Designing a minibinder for a Halobacillus PilZ domain-containing protein

The surface this binder covers is a patch of short strands and neighboring loops on a PilZ domain-containing protein from Halobacillus, where hydrophobic side chains lie among polar ones. Every structure and outcome described here is a computational prediction, and none has been measured.

Target sequence: MRYKRHETLRYKFKDPLPASFKIIKIDDHAVDTTQGHGHIINMSPGGLRLAINLKLPAKQKVQLFVETTILNHSLHFISDVVWTKPVGSTQHYGLIFIDDHHEEIMKILKEYHKKQQSNFLLG

Starting binder, 79 residues: MRRKYKIKANRIEDSDKTIFVAPIQRRDGKPVGNAYILFDKKEKTMVYIGADENGQPAVEEYEDVKIKLYGGLEVEVEV

Here is the predicted structure of the unmutated complex.
């Protein structure tokens, strides 16, 4: 029996979320690199779109460790870079999570969405 | 313009693609982790993965790279 993942929920942040990243793997080699900073444009239970100024190596497979906070929940992702797109002076990267974060992210994104709707009605 | 770099580095792979690892530090001497140099012997290309002078992540890609080993790593790159 195969489990269905809820991959249709993709939340685009009105204000992109601050995030940090580290390159943790290049091809088959684990690496220890310095921390960089960027923003998360959108997120689903299975991945995210990261905007950073760094041009990652074009010909190597890259894994990123990404950190962010949503509603006081610290989130950490080990991710494969699966696409890149230059956007103005920045680079956008499509990331797929290696670890299973589906339930945690689904819950947090639904809660975040509710609070955005509540703030709109109160404002 | 070509530049020569002399680095005390460890080789972690010995094949057509060689990886060198060296510690890096800021101008004030504070350590900021490691630099990685991925050399493709066949393509004569190099990828530097490390930090800039401010400790921020940096990636540099070079072509037509020459490497000489005289008890340490010496790399001549186009900059």
């Amino acid at each position: 029996m195969r489990y269905k993942r809820h991959e249709t929920l993709r939340y685009k942040f009105k204000d992109p979320l601050p995030a940090s990243f580290k390159i943790i793997k290049i091809d088959d080699h684990a690496v220890d690199t310095t921390q960089g900073h960027g923003h998360i444009i959108n997120m689903s239970p299975g991945g995210l779109r990261l905007a950073i100024n760094l041009k990652l190596p074009a010909k190597q497979k890259v894994q990123l460790f990404v950190e962010t906070t949503i509603l006081n929940h610290s989130l950490h992702f080990i991710s494969d870079v699966v696409w890149t797109k230059p956007v103005g002076s920045t680079q956008h990267y499509g990331l797929i999570f290696i670890d299973d974060h589906h339930e945690e992210i689904m819950k947090i994104l639904k809660e975040y969405h509710k609070k955005q709707q509540s703030n709109f009605l109160l404002g | 313009m070509r530049r020569k770099y002399k680095i005390k580095a460890n080789r972690i792979e010995d094949s057509d693609k060689t990886i060198f690892v060296a510690p890096i530090q800021r101008r004030d001497g504070k350590p900021v982790g490691n630099a990685y140099i991925l050399f493709d012997k066949k393509e004569k290309t190099m990828v530097y993965i490390g930090a800039d002078e401010n400790g921020q992540p940096a990636v540099e890609e070079y072509e037509d790279v020459k490497i000489k080993l005289y008890g340490g790593l010496e790399v001549e790159v186009e900059v």

Each design makes replacements in the template, the best binder so far, and is compared with it. Replacements always refer to the binder.

Q: What does E13S+N34K do to the starting binder? Its Glu13 hydrogen-bonds to the target's His29, and its Asn34 grazes the target's Asp32.

A: Computed binding stays about level, and the template is unchanged. Ser13 only brushes His29, and Lys34 is just as loosely placed against Asp32. Elsewhere, the binder's Gly55 loses its backbone hydrogen bond to target Thr34, and its Pro57 leaves target Phe21. These losses cost surprisingly little.

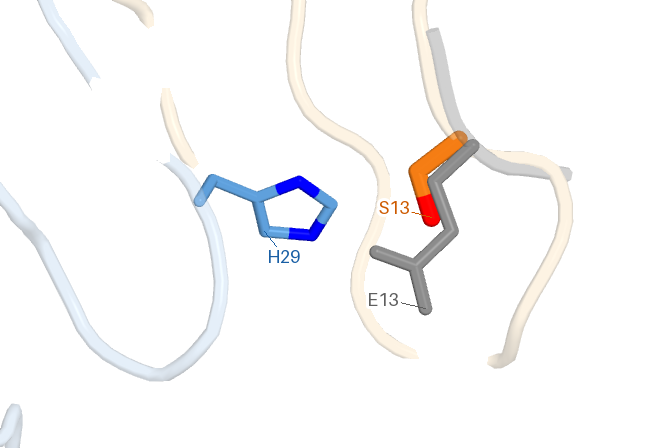
E13S beside target His29, with the old side chain in gray, the new one in orange and the target in blue. Only one of the repeated predictions is pictured each time, with dashes for its possible hydrogen bonds; some don't hold up in repeat predictions, and the text doesn't count them.

Q: How does I49Y+E61D fare? Binder Ile49 rests against the target's Ile26 and Pro57, while binder Glu61 hydrogen-bonds to the backbone of target Ala58.

A: Computed binding goes down sharply, and the design cannot be placed reliably. Tyrosine may be too bulky for this hydrophobic spot, or aspartate, one carbon shorter than glutamate, may fall short of Ala58.

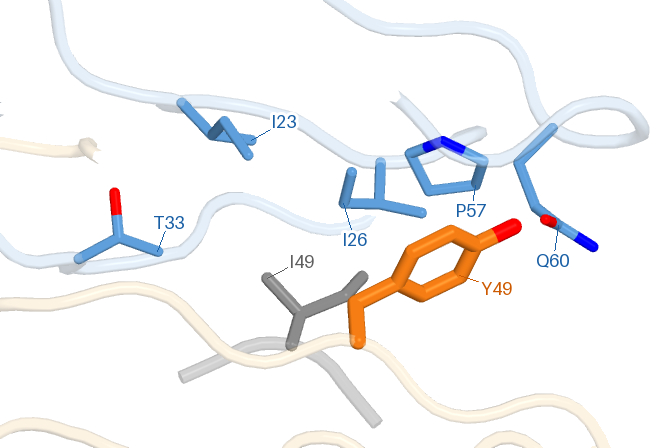
I49Y laid onto the template's pose, with target Ile23, Ile26, Thr33, Pro57 and Gln60.

Q: What about Y36R+A51N? The binder's Tyr36 lies against target Val31 and Thr33 and hydrogen-bonds to the Asp32 backbone, and its Ala51 just reaches target Thr34.

A: Down goes computed binding. Arg36 keeps Val31 and bonds to the backbone of target Ala30, while Asn51 packs against Thr33 and Thr34 and hydrogen-bonds to the latter. Binder Ile49 trades target Pro57 for Ile23, binder Pro57 leaves Thr34, and Glu61 loses its bond to Ala58. The new polar contacts apparently do not make up for the lost ring and the shifted packing.

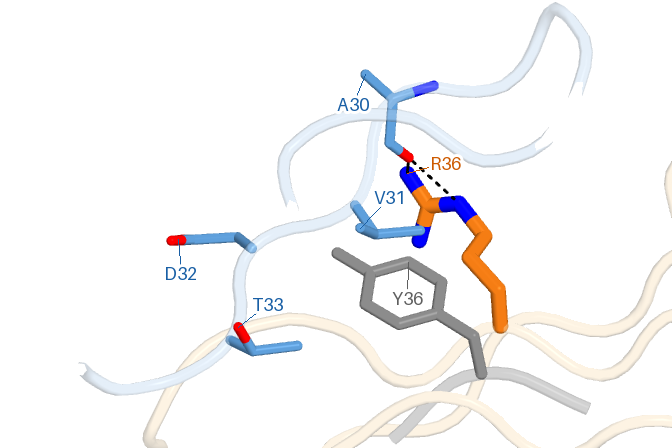
Y36R with target Ala30, Val31, Asp32 and Thr33.

Q: What follows from G55M+A58L? Gly55, in a binder loop, hydrogen-bonds through its backbone to target Thr34, and binder Ala58 skims target Leu54.

A: There is a large drop in computed binding, with no dependable pose. Glycine permits backbone angles that other residues resist, so methionine may distort the loop, though crowding by leucine is also possible.

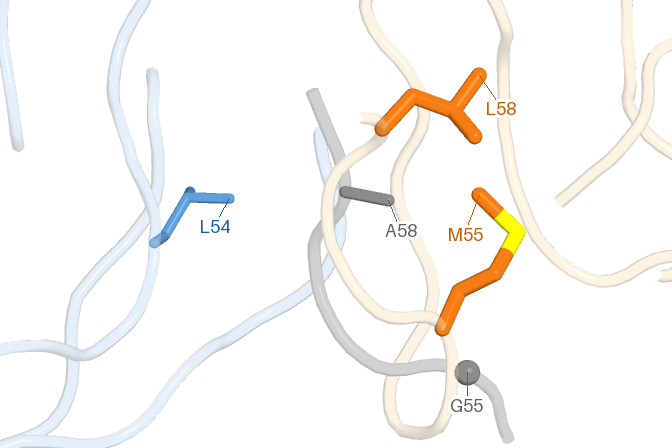
G55M+A58L laid onto the template's pose, near target Leu54.

Q: How does Y36F+A51Q compare? Again the old residues are Tyr36, on the target's Val31 to Thr33 stretch, and Ala51, at the edge of target Thr34.

A: Computed binding goes up, and this design becomes the template. Phe36 has no hydroxyl to offer Asp32, but it packs against target Ile26 and Val31, while binder Leu38 eases away from Ile26. Gln51 is long enough to settle on Thr34. Either new contact could account for the gain.

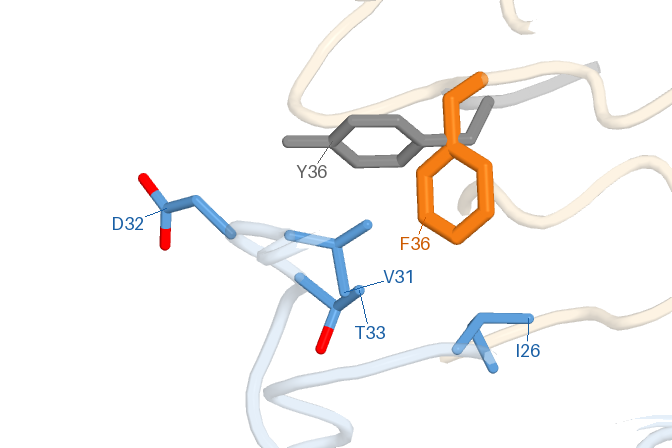
Y36F with target Ile26, Val31, Asp32 and Thr33.

Q: What comes of N34Q+Q56A? In this template, binder Asn34 packs against target Asp32, and binder Gln56 lightly touches target Thr34.

A: Computed binding goes down, so neither replacement is kept. Gln34 only grazes Asp32, and Ala56 makes faint contact with Thr34 and Gln35. The shorter asparagine may fit better beside Asp32, but the contact changes are small.

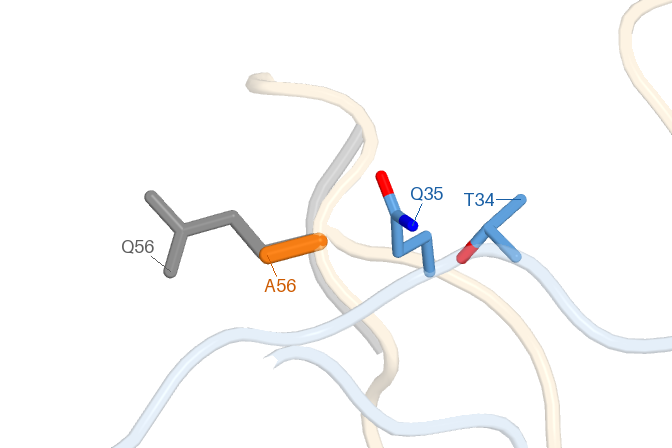
Q56A with target Thr34 and Gln35.

Q: Where does F20V+L38E+Q51H+V59N lead? Binder Phe20 covers target His29 and Val31, and Leu38 brushes target Ile26, Asp27, His29 and Gln60. Gln51 sits on target Thr34, and Val59 on target Leu54 and Pro57.

A: It leads far down in computed binding, and the prediction finds no convincing arrangement. The design removes an aromatic ring, puts a negative charge near Asp27 and sets a polar amide against hydrophobic residues. Any of these could be responsible.

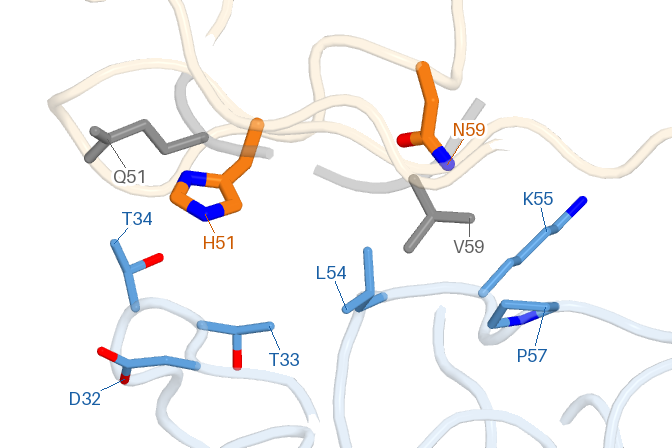
V59N+Q51H laid onto the template's pose, with target Asp32, Thr33, Thr34, Leu54, Lys55 and Pro57.

Q: And I49F+Q51V+V59H+E61I? Binder Ile49 now meets target Ile23 and Ile26, Gln51 meets Thr34, and Val59 meets Leu54 and Pro57. Glu61 lies loosely by target Pro57 and Ala58.

A: Computed binding goes down steeply, and the pose is uncertain. Rings replace compact, branched side chains at both 49 and 59, which suggests crowding, although the other replacements may share the blame.

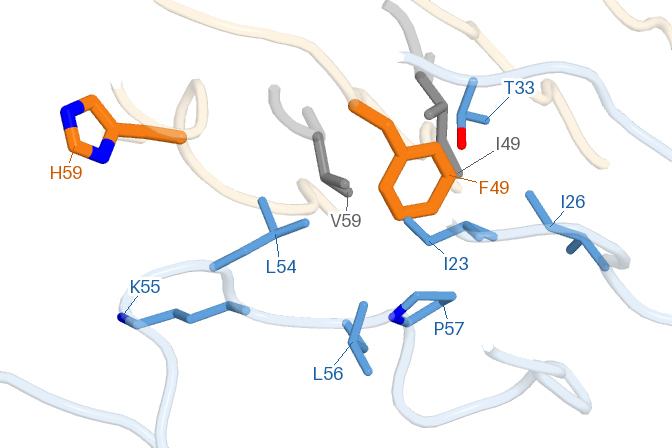
I49F+V59H with target Ile23, Ile26, Thr33, Leu54, Lys55, Leu56 and Pro57.

Q: What is the effect of R26Y+F36Y? The binder's Arg26 has no lasting contact with the target, and its Phe36 lies on target Ile26 and Val31.

A: Up goes computed binding, and both replacements enter the template. Tyr36 packs along Val31, Asp32 and Thr33 and restores the hydrogen bond to the Asp32 backbone. Tyr26 stays clear of the target. Both swaps between tyrosine and phenylalanine have accompanied gains, each with another replacement, so the ring may matter more than its hydroxyl.

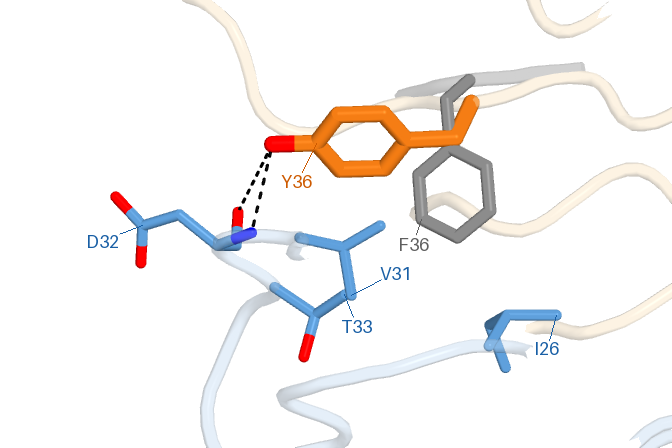
F36Y with target Ile26, Val31, Asp32 and Thr33.

Q: How does E13Q+F20Y+Q56R+V59S turn out? Binder Glu13 packs against and hydrogen-bonds to target His29, and Phe20 covers His29 and Val31. Gln56 skims target Thr34, Gln35 and His37, while Val59 rests on target Leu54 and Pro57.

A: Computed binding goes down by a wide margin. Gln13, Tyr20 and Arg56 all lack stable contact with the target. Ser59 hydrogen-bonds to the backbone of target Lys55, and binder Ile49 picks up target Pro57. These seem poor compensation for losing both the hold on His29 and valine's hydrophobic packing.

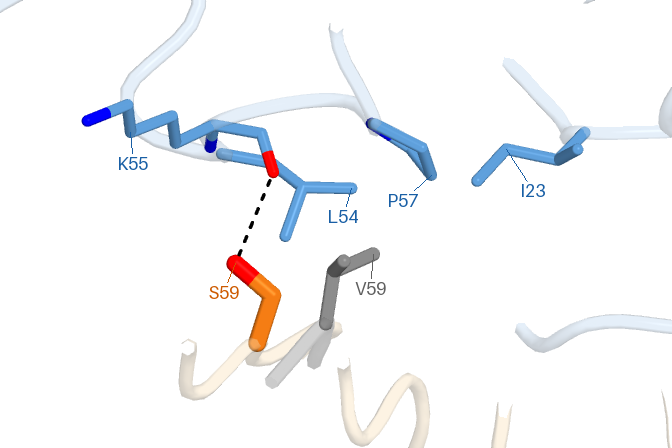
V59S with target Ile23, Leu54, Lys55 and Pro57.

Q: What happens with R11K+E13L+G55V+Q56E? Binder Arg11 hydrogen-bonds to the backbone of target Ala30, Glu13 to His29, and the Gly55 backbone to Thr34. Gln56 lies lightly along target Thr34, Gln35 and His37.

A: The design loses any trustworthy pose, and computed binding goes far down. As with methionine earlier, a side chain at 55 may strain the loop, but the accompanying replacements leave that unproven.

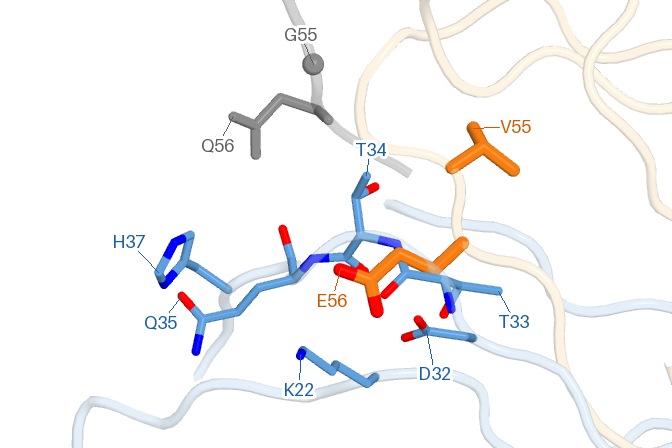
Q56E+G55V laid onto the template's pose, with target Lys22, Asp32, Thr33, Thr34, Gln35 and His37.

Q: What does V47F+I49V bring? Binder Val47 contacts target Pro57, and binder Ile49 contacts target Ile26.

A: It brings computed binding down. Phe47 and Val49 keep the same partners, and binder Glu43 gains a salt bridge to target Lys59. However, Tyr36 stops packing on Asp32, binder Pro57 leaves target Leu54, and Glu61 loses its hydrogen bond to Ala58. Enlarging one side chain while shrinking its neighbor may tilt the binder enough to loosen other contacts.

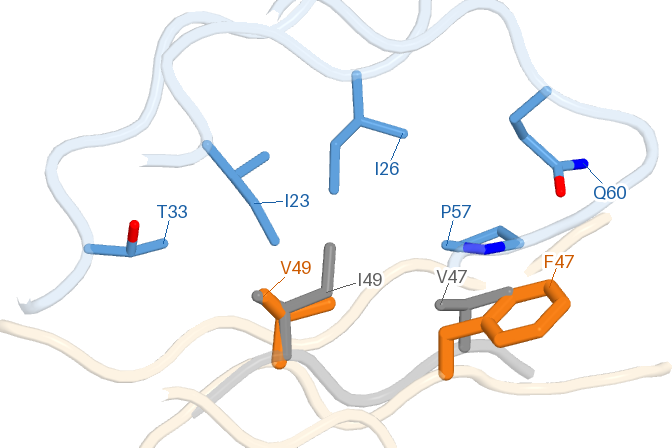
I49V+V47F with target Ile23, Ile26, Thr33, Pro57 and Gln60.

Q: What should we expect of P23F+D28N+Q51A+E74R? Binder Gln51 packs against target Thr34, while Pro23, Asp28 and Glu74 make no regular contact with the target.

A: Computed binding goes up, making this the new template. Ala51 barely reaches Thr34, Tyr36 again gives up its packing on Asp32, and the other new residues stay off the target. The contacts do not explain the gain. Replacing a proline within a strand may steady the binder's sheet, and the loss of negative charge might also contribute.

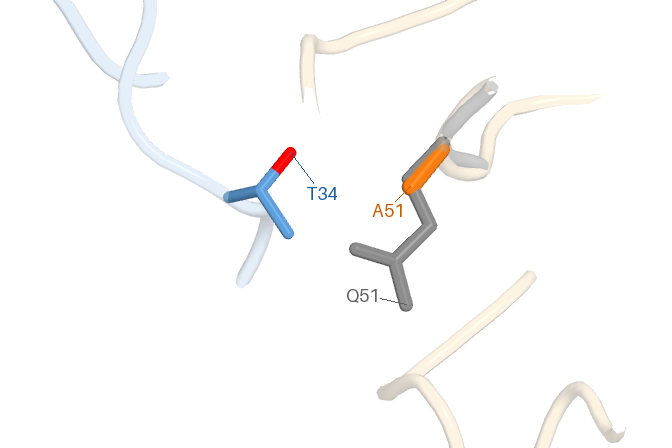
Q51A beside target Thr34.

Q: What about E13D+P57R? Binder Glu13 holds target His29, and the binder's Pro57 nestles among target Phe21, Gln35, Gly36 and Leu54.

A: Computed binding goes down heavily, leaving no credible pose. The likelier cause is arginine, which is long and charged, in a partly hydrophobic site that accommodates proline's compact ring.

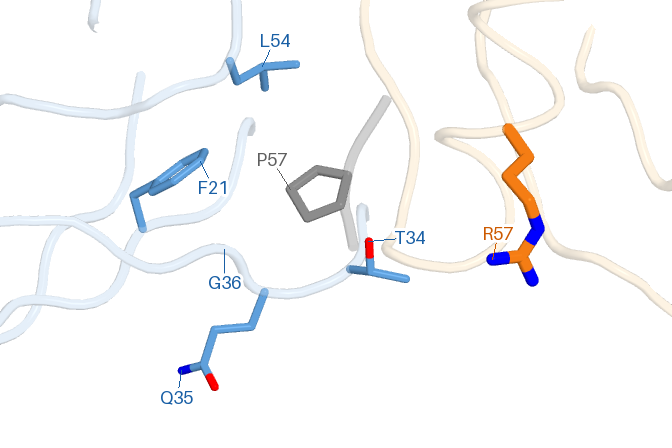
P57R laid onto the template's pose, with target Phe21, Thr34, Gln35, Gly36 and Leu54.

Q: How does E13I+V47L perform? Binder Glu13 is hydrogen-bonded to target His29, and binder Val47 lies against target Pro57.

A: Computed binding hardly moves, and the template stands. Ile13 packs against His29 without a hydrogen bond, and Leu47 reaches target Gln60 as well as Pro57. The bond to His29 appears dispensable, unless the extra packing offsets its loss.

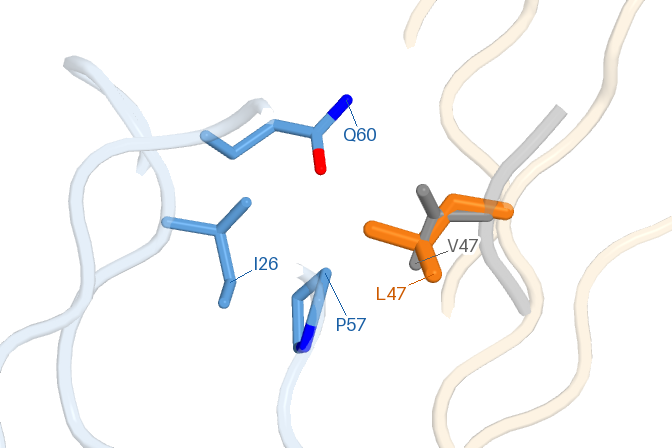
V47L with target Ile26, Pro57 and Gln60.

Q: And E13D+F20W? Binder Glu13 and Phe20 both contact target His29, and Phe20 also covers Val31.

A: Computed binding is essentially unchanged, so the template is retained. Asp13 only grazes His29, while Trp20 keeps both of phenylalanine's partners. Since E13D is tolerated here, P57R looks still more likely to have caused the earlier drop.

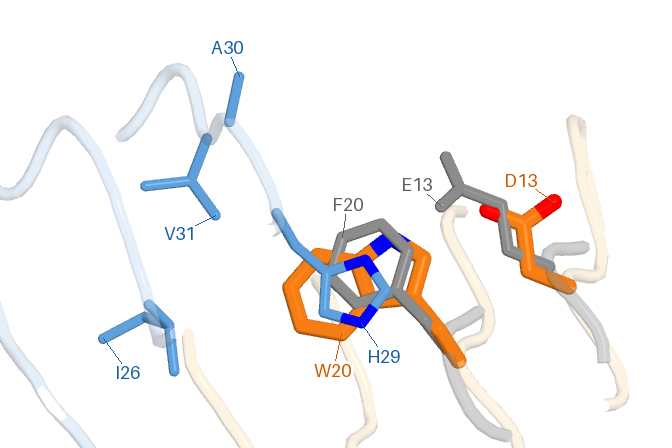
F20W+E13D with target Ile26, His29, Ala30 and Val31.

The best design overall is the template made by P23F+D28N+Q51A+E74R: MRRKYKIKANRIEDSDKTIFVAFIQYRNGKPVGNAYILFDKKEKTMVYIGADENGQPAVEEYEDVKIKLYGGLRVEVEV

Its computed binding is far above that of the starting binder, and its interface is predicted with confidence. Positions 36 and 51 have returned to their original residues, so the net change is P23F+R26Y+D28N+E74R. None of these makes a lasting contact with the target, which suggests that they act indirectly.

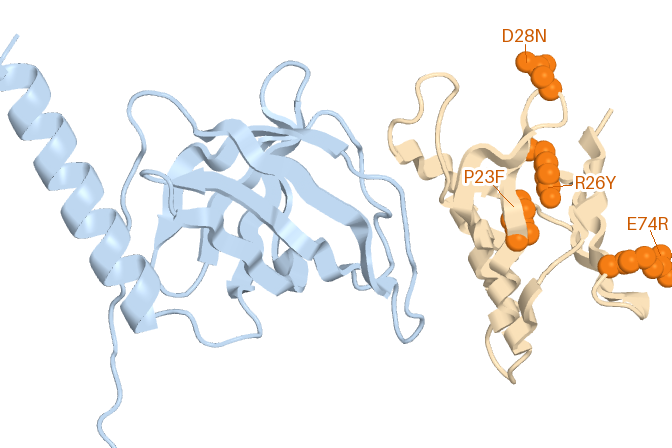
The final complex, with the target in pale blue, the binder in pale orange and side chains that differ from the start as orange spheres.

What, then, does this target want? The predictions favor compact, nonpolar side chains on its hydrophobic patch: binder Val47 or leucine against target Pro57, Ile49 against Ile26, Val59 against Leu54 and Pro57, and the binder's own Pro57 among Phe21, Gln35, Gly36 and Leu54. Along the target's His29 to Asp32 loop they favor aromatic rings, with phenylalanine or tryptophan at binder position 20 and tyrosine or phenylalanine at 36. Binder Asn34 and Tyr36 hydrogen-bond to the Asp32 backbone, and Glu61 to the Ala58 backbone. Glu13 bonds to His29, though that position accepts several substitutes.

The predictions disfavor rings at 47 or 49, polar residues at 59, arginine at 36 or 57, and replacing Gly55. Each of these was tried only alongside other replacements, so the warnings are inferences. Throughout, a new hydrogen bond or salt bridge does not raise computed binding when the existing packing is disturbed.